# Substitutions in a nanobody against Bryopsida dynein light chain

The target is dynein light chain from Bryopsida, possibly a single domain of it: MLDPSPSLLSRRAKLKEPSKAAEEQTLIGETDMPHLMQSHALRVASEALDSHNVTDCKEIACYIKKQFDKTYGAGWQCVTGVGFGSYITHSSGSFIHFCIGRLAVMLFKAAT

The starting nanobody, numbered sequentially along its chain, is: EVQLVESGGGLVQAGGSLRLSCVASGINSSLEFVAWYRQPPGNERDWVATILDESTVYADSVKGRFTVSRDNAKNTLYLQMNSLEPEDTATYYCWDVLRDIWGQGTLVTVSS

In silico complex, binder last:
Amino acid sequence: MLDPSPSLLSRRAKLKEPSKAAEEQTLIGETDMPHLMQSHALRVASEALDSHNVTDCKEIACYIKKQFDKTYGAGWQCVTGVGFGSYITHSSGSFIHFCIGRLAVMLFKAAT
Amino acid sequence: EVQLVESGGGLVQAGGSLRLSCVASGINSSLEFVAWYRQPPGNERDWVATILDESTVYADSVKGRFTVSRDNAKNTLYLQMNSLEPEDTATYYCWDVLRDIWGQGTLVTVSS
Repeated sequence: MLDPSPSLLSRRAKLKEPSKAAEEQTLIGETDMPHLMQSHALRVASEALDSHNVTDCKEIACYIKKQFDKTYGAGWQCVTGVGFGSYITHSSGSFIHFCIGRLAVMLFKAAT
Repeated sequence: EVQLVESGGGLVQAGGSLRLSCVASGINSSLEFVAWYRQPPGNERDWVATILDESTVYADSVKGRFTVSRDNAKNTLYLQMNSLEPEDTATYYCWDVLRDIWGQGTLVTVSS
């Protein structure tokens, strides 16, 4: 939610330091993205969770994919859920797998 | 308050070159993560390129003709446009992705 208290929003929006009390744990897994792109992915996922119920996996994935299409051009794919296995082919520098709380997010640009 | 100002637009003949500037001003106004967009007359905004740290990604329609560069001392991002075509006619915008700030735009007209 982009309307939590200013302190929570500020910490979450900047990705400098998650709140120790109120925020979900973020764990970055496998990635070949540049650091700023990783931070952007986390920010976009946080925005999606602020505007959607955490169980709305399809809507969350849609939000994240659309934001990345806007920023980096079309062709992004996003999968979200509590548990899934995957093996995919992606463009160089265009893959990240991370978790926010129990929600796993896989975001990548498909190879052409 | 951060502001982005594009400049360098104008009228140029097909096959010509033009260099656009995007200058950031305001406290802590670095250009870390910026996209160029363009809006042809009567059409939607189209993504042109994104610079992220040391990497730049280009739309297919401009690859090989357009180059993004950065002058950190002047807090300025440049879009060098070569081999211009009439289809490149548009208002060009820079977008600070992290701050979600757009410039006012600069018009480029490419004549036959």

Every structure and outcome here comes from comparing computed predictions of the complex, and none is measured.

## D53F/W95L

The binder's D53, in CDR2, grazes target L36, while its W95, in CDR3, rests against target K70 and T71. Does D53F/W95L gain or lose affinity?

It loses a great deal of predicted affinity, so the starting design remains the current lead. The nanobody has no reliable placement on the target, and neither substitution can be blamed alone.

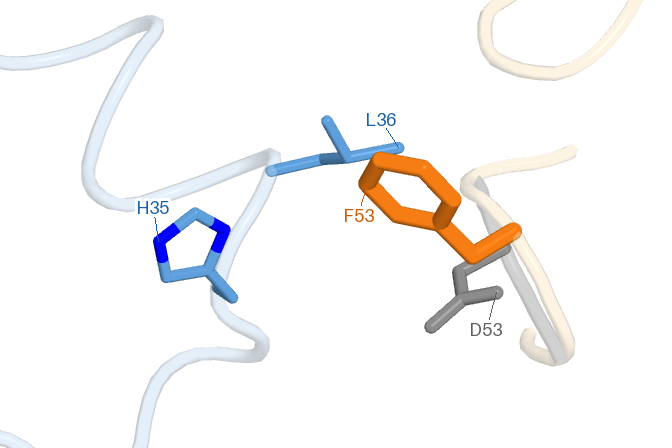
D53F overlaid on the earlier pose, with the old side chain gray, the new one orange, and target H35 and L36 blue. In every panel, a dashed line is a polar contact in that particular model; the text counts only contacts that most of the models share.

## T50Q

The binder's T50, in CDR2, hydrogen-bonds to the backbone of target T71 and lies against Y72. Is T50Q enhancing, neutral or detrimental?

It is predicted to be strongly detrimental and is dropped. No convincing complex forms, perhaps because the longer glutamine cannot reproduce threonine's close hydrogen bond.

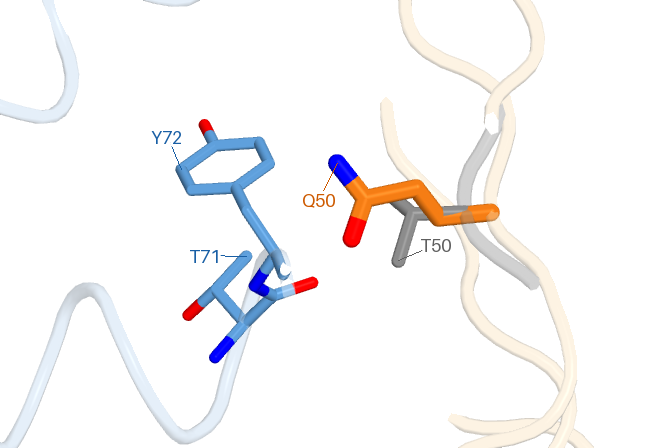
T50Q overlaid on the earlier pose, beside target T71 and Y72.

## E32M/T50H

The binder's E32, in CDR1, only brushes target L36, while its T50 engages target T71 and Y72. Is E32M/T50H a downgrade from the current lead?

Yes, it is a large predicted downgrade and is discarded. The binding position becomes uncertain. Histidine may be too bulky for threonine's place, though the two substitutions are not separated.

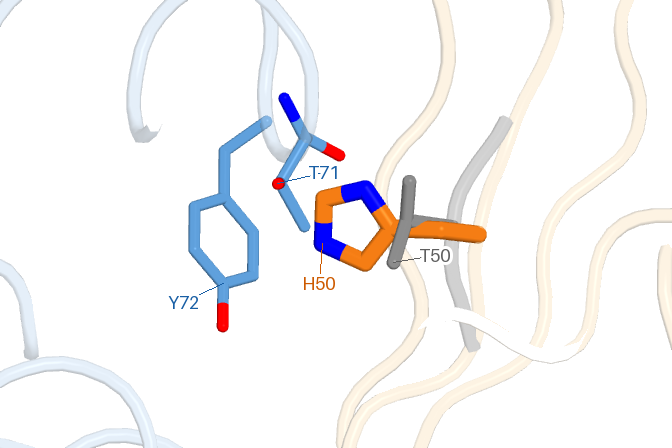
T50H on the earlier pose, with target T71 and Y72.

## T50Q/V97S

The binder's T50 bonds to the backbone of target T71, a residue that its V97, in CDR3, also touches. How does T50Q/V97S affect binding strength?

Predicted strength falls sharply, with no dependable pose, and neither substitution is kept. T50Q does similar damage alone, so this says little about serine at 97.

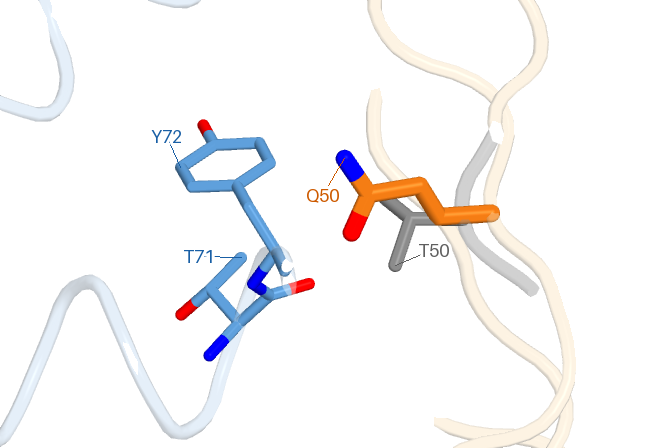
T50Q from this pair, overlaid on the earlier pose near target T71 and Y72.

## L52R

The binder's L52, in CDR2, sits on a hydrophobic patch formed by target L36, M37 and Y72. Does L52R gain or lose affinity?

Neither: predicted affinity is about the same, and the current lead stands. The nanobody docks differently, however, with R52 hydrogen-bonding to target S94 and the backbone of S92, near the like charge of K109. Arginine probably suits the greasy patch poorly, and the similar result reflects a different interface.

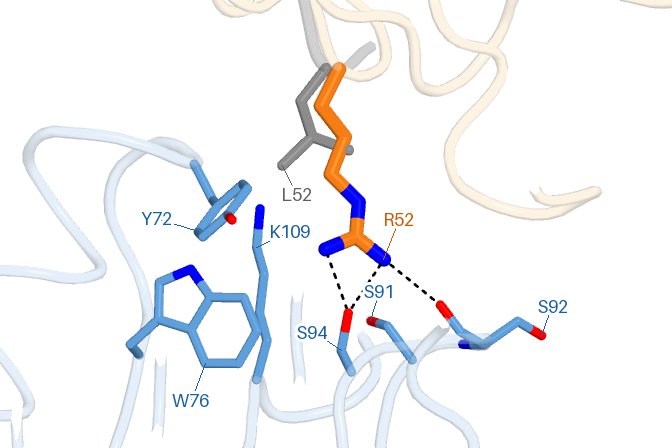
L52R with the old binder laid onto the new pose, among target residues including S92, S94 and K109.

## V97Q

The binder's V97 leans on T71, in a target helix. Is V97Q enhancing, neutral or detrimental?

It is severely detrimental in the prediction, so valine stays. The nanobody finds no clear position, suggesting that a longer, polar side chain fits this spot badly.

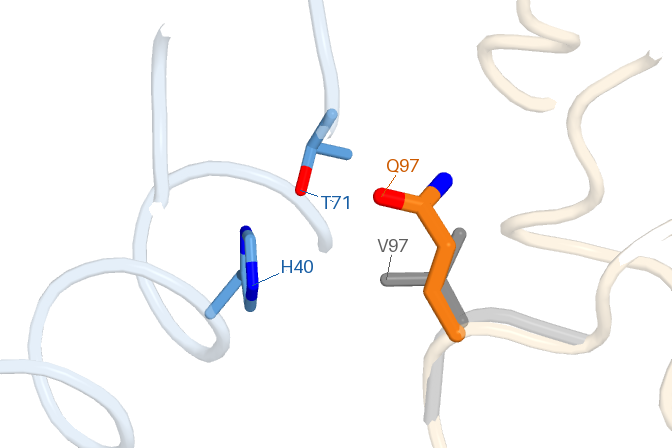
V97Q overlaid on the earlier pose, near target H40 and T71.

## L52M/W95N

The binder's L52 contacts target L36, M37 and Y72, and its W95 contacts target K70 and T71. Should L52M/W95N be considered a downgrade?

No, it is a predicted upgrade and becomes the current lead. M52 touches target P34, L36 and M37, while N95 makes no lasting contact. Binder E32 and F33 now settle against target L36, and binder W47 against target T71, though binder T50 loses target Y72. Flexible, hydrophobic methionine may adapt better to the patch, but this design cannot assign credit to either substitution.

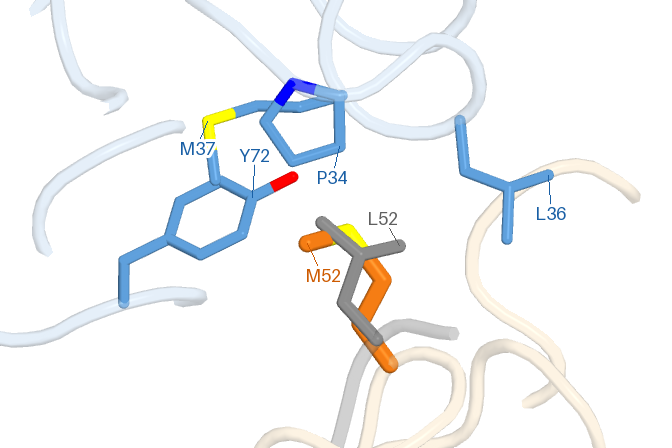
L52M with target P34, L36, M37 and Y72.

## F33L

The binder's F33, in CDR1, lies against target L36, H40 and Y72. What does F33L do to binding strength?

Predicted strength increases, and F33L joins the current lead. L33 keeps target L36 and H40 but releases Y72. Binder T50 and M52 now both reach that tyrosine, while M52 leaves target L36. Removing the ring may give these neighbours room to settle.

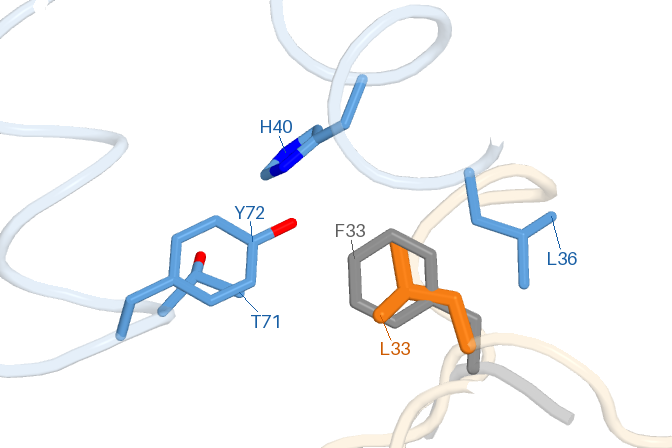
F33L with target L36, H40, T71 and Y72.

## V57F/V97W

The binder's V57, in CDR2, touches target Y72. Its V97 now meets target H40 and T71 and hydrogen-bonds through its own backbone to target R43. Does V57F/V97W gain or lose affinity?

It loses much predicted affinity and is set aside. F57 still touches target Y72, but the pose shifts and W97 meets target M1, R11, H40 and R43. Among other rearrangements, binder T50 loses target Y72 and binder L98 loses target H40. The added bulk of either ring may push the nanobody out of place.

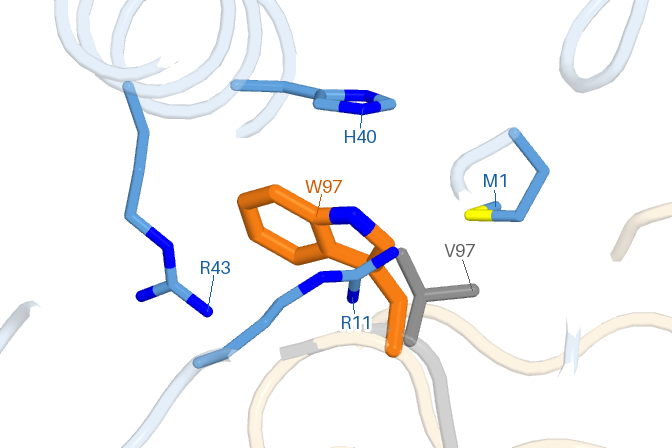
V97W with the old binder laid onto the new pose, beside target M1, R11, H40 and R43.

## E32L

The binder's E32 now rests on target L36. Is E32L enhancing, neutral or detrimental?

It is predicted to be roughly neutral and is not adopted. Leucine touches the same residue, so extra hydrophobicity here seems to add little.

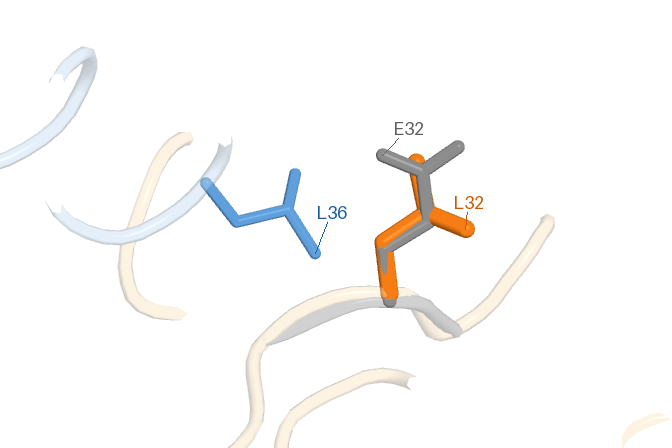
E32L beside target L36.

## R99K

The binder's R99, in CDR3, has only glancing contact with target R43. Is R99K a downgrade from the current lead?

No, the prediction is essentially a lateral move, and arginine stays. Lysine preserves both the positive charge and the marginal contact, which probably explains the similarity.

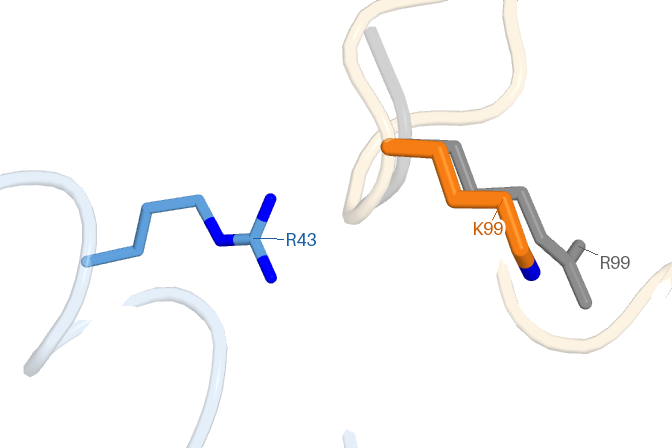
R99K beside target R43.

## S29A

The binder's S29, in CDR1, has no consistent contact with the target. How does S29A affect binding strength?

Computed strength is about the same, and the current lead holds. Alanine likewise makes no stable contact, as expected for a position outside the interface.

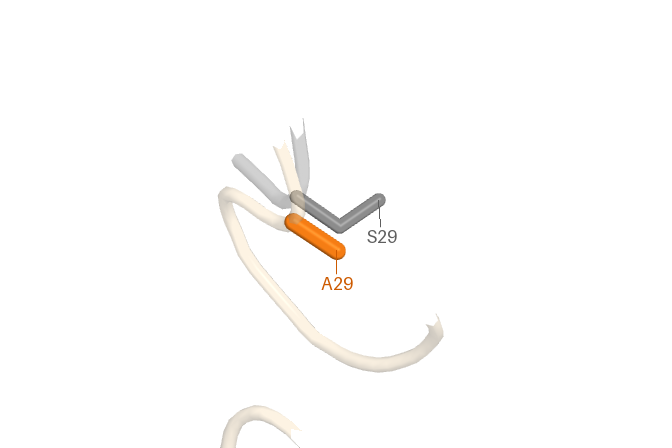
S29A, with no target residue near enough to draw.

## V97E

The binder's V97 sits against target H40 and T71, with its backbone bonded to target R43. Does V97E gain or lose affinity?

Predicted affinity drops steeply, and the substitution is rejected. No trustworthy pose emerges. Despite the positive arginine nearby, burying a carboxylate in valine's place is probably costly.

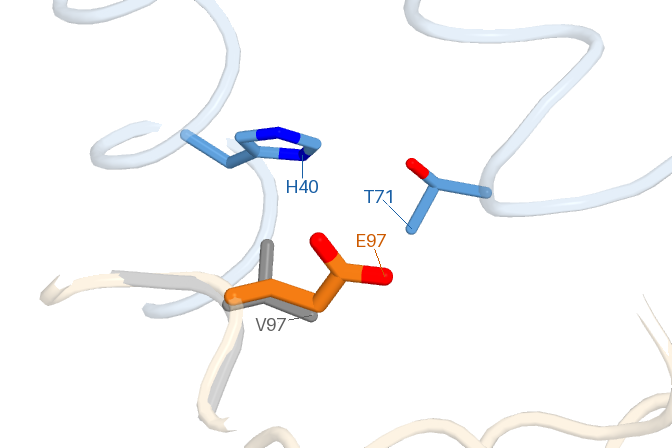
V97E overlaid on the earlier pose, near target H40 and T71.

## V97Y

Tyrosine now replaces the same binder valine, next to target H40 and T71. Is V97Y enhancing, neutral or detrimental?

It is predicted to be highly detrimental, leaving the docking uncertain and the current lead unchanged. Together with glutamine and glutamate, tyrosine suggests that this site needs a compact, nonpolar side chain.

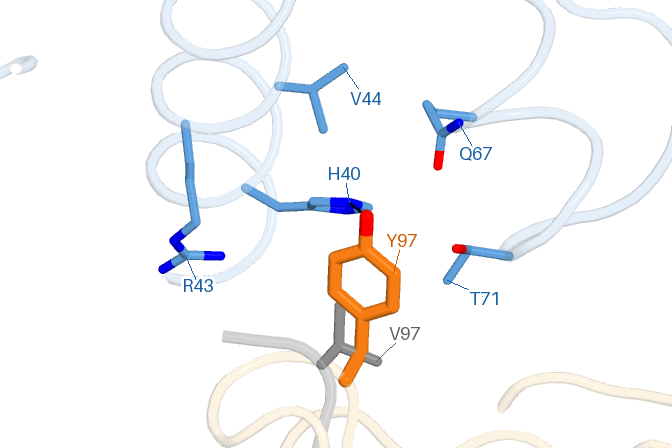
V97Y with target H40, R43, V44, Q67 and T71.

## L33Y/T50I

The binder's L33 touches target L36 and H40. Its T50 lies against target T71 and Y72 and bonds to the T71 backbone. Is L33Y/T50I a downgrade?

Yes, it is a major predicted downgrade, without a reliable pose, and is dropped. Tyrosine returns a large ring to 33 and isoleucine removes the hydroxyl at 50, so either could be responsible.

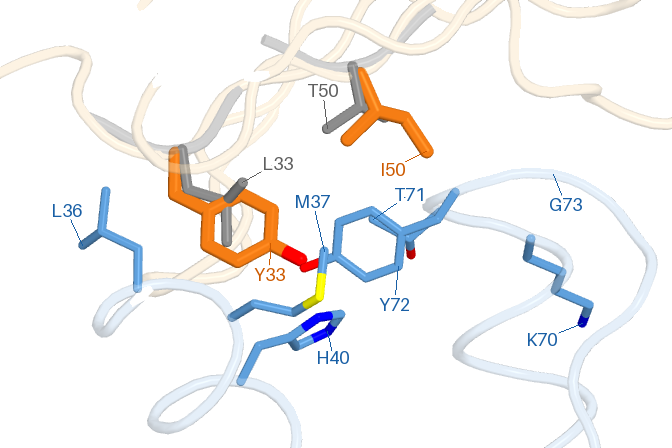
L33Y/T50I overlaid on the earlier pose, among target residues including L36, H40, T71 and Y72.

## L33V

The binder's L33 spans L36 and H40 on a target helix. What does L33V do to binding strength?

Modelled strength decreases greatly, so leucine stays. V33 retains target L36 but misses H40. Valine appears too short, whereas phenylalanine may be too bulky.

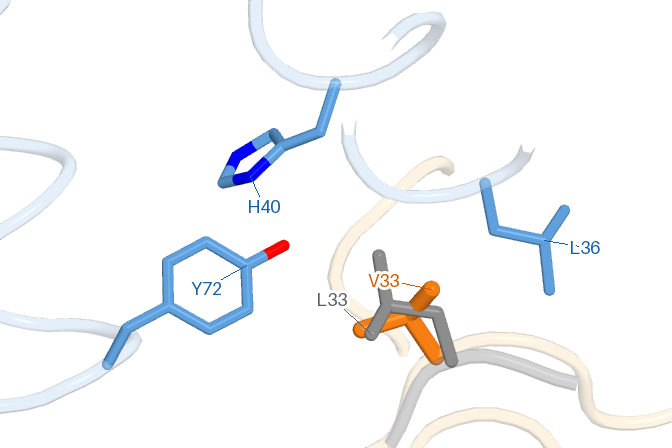
L33V with target L36, H40 and Y72.

## T50V

The binder's T50 nestles against target T71 and Y72, hydrogen-bonding to the T71 backbone. Does T50V gain or lose affinity?

It suffers a large predicted loss, has no settled pose and is discarded. Valine is nearly threonine's shape, with a methyl replacing the hydroxyl, so this is the clearest sign that the hydrogen bond matters.

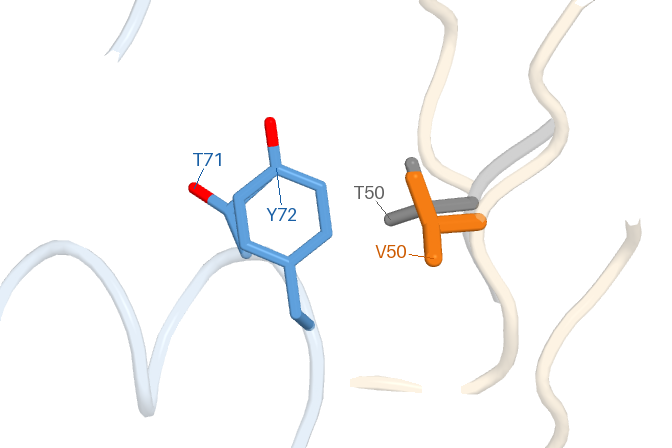
T50V beside target T71 and Y72.

## N95W

The binder's N95 makes no persistent contact with the target. Is N95W, which restores the starting residue, enhancing, neutral or detrimental?

It is predicted to be enhancing and gives a new current lead. W95 rests on target K70, and the pose shifts. Binder L33 gains target T71 and Y72, and binder M52 regains target L36, while binder E32 and W47 stop packing against target L36 and T71, respectively. The broad ring probably covers the lysine better than asparagine can, hinting that the earlier paired gain does not come from W95N.

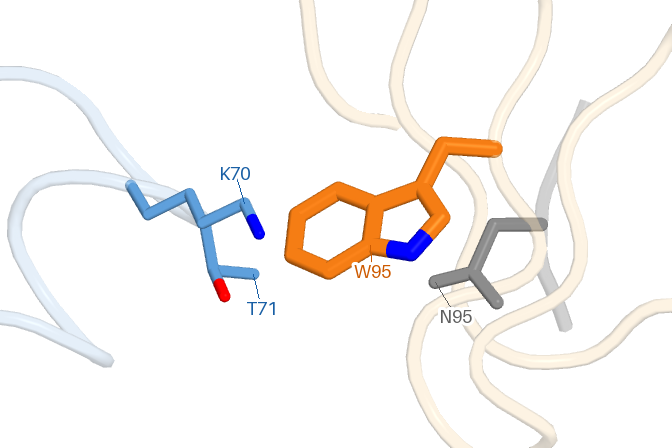
N95W beside target K70 and T71.

## What the target wants from a binder

The best design overall carries F33L/L52M and is predicted to bind far better than the start: EVQLVESGGGLVQAGGSLRLSCVASGINSSLELVAWYRQPPGNERDWVATIMDESTVYADSVKGRFTVSRDNAKNTLYLQMNSLEPEDTATYYCWDVLRDIWGQGTLVTVSS

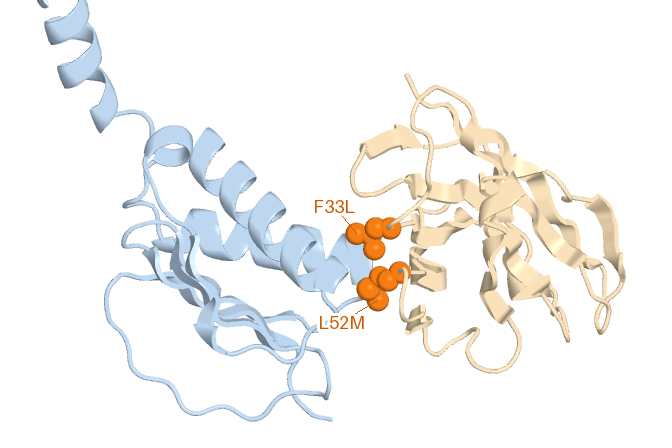
The final complex, with the target pale blue, the binder pale orange and the side chains that differ from the start as orange spheres.

The final interface is confidently modelled and centres on the target's helical residues L36, M37, H40, R43 and K70 to Y72. Hydrogen bonds to the target backbone appear to anchor it: binder Y37, in the framework, bonds to K70, while binder W47 and T50 bond to T71. The backbone of binder L98 also bonds to target R43. Binder positions 37, 47 and 98 are never varied, so their importance is inferred from contacts alone.

On the binder, the predictions favor threonine at 50 for its hydroxyl, surrounded by hydrophobic side chains of suitable size. These are medium-sized leucine at 33, methionine at 52 over target L36, M37 and Y72, tryptophan at 95 against target K70, and compact valine at 97 against target H40 and T71.

They disfavor replacing T50, shortening L33, or putting a long polar, charged or aromatic residue at 97. Arginine at 52 changes the docking without predicted benefit, and the substitutions tried at 29, 32 and 99 on their own make little difference.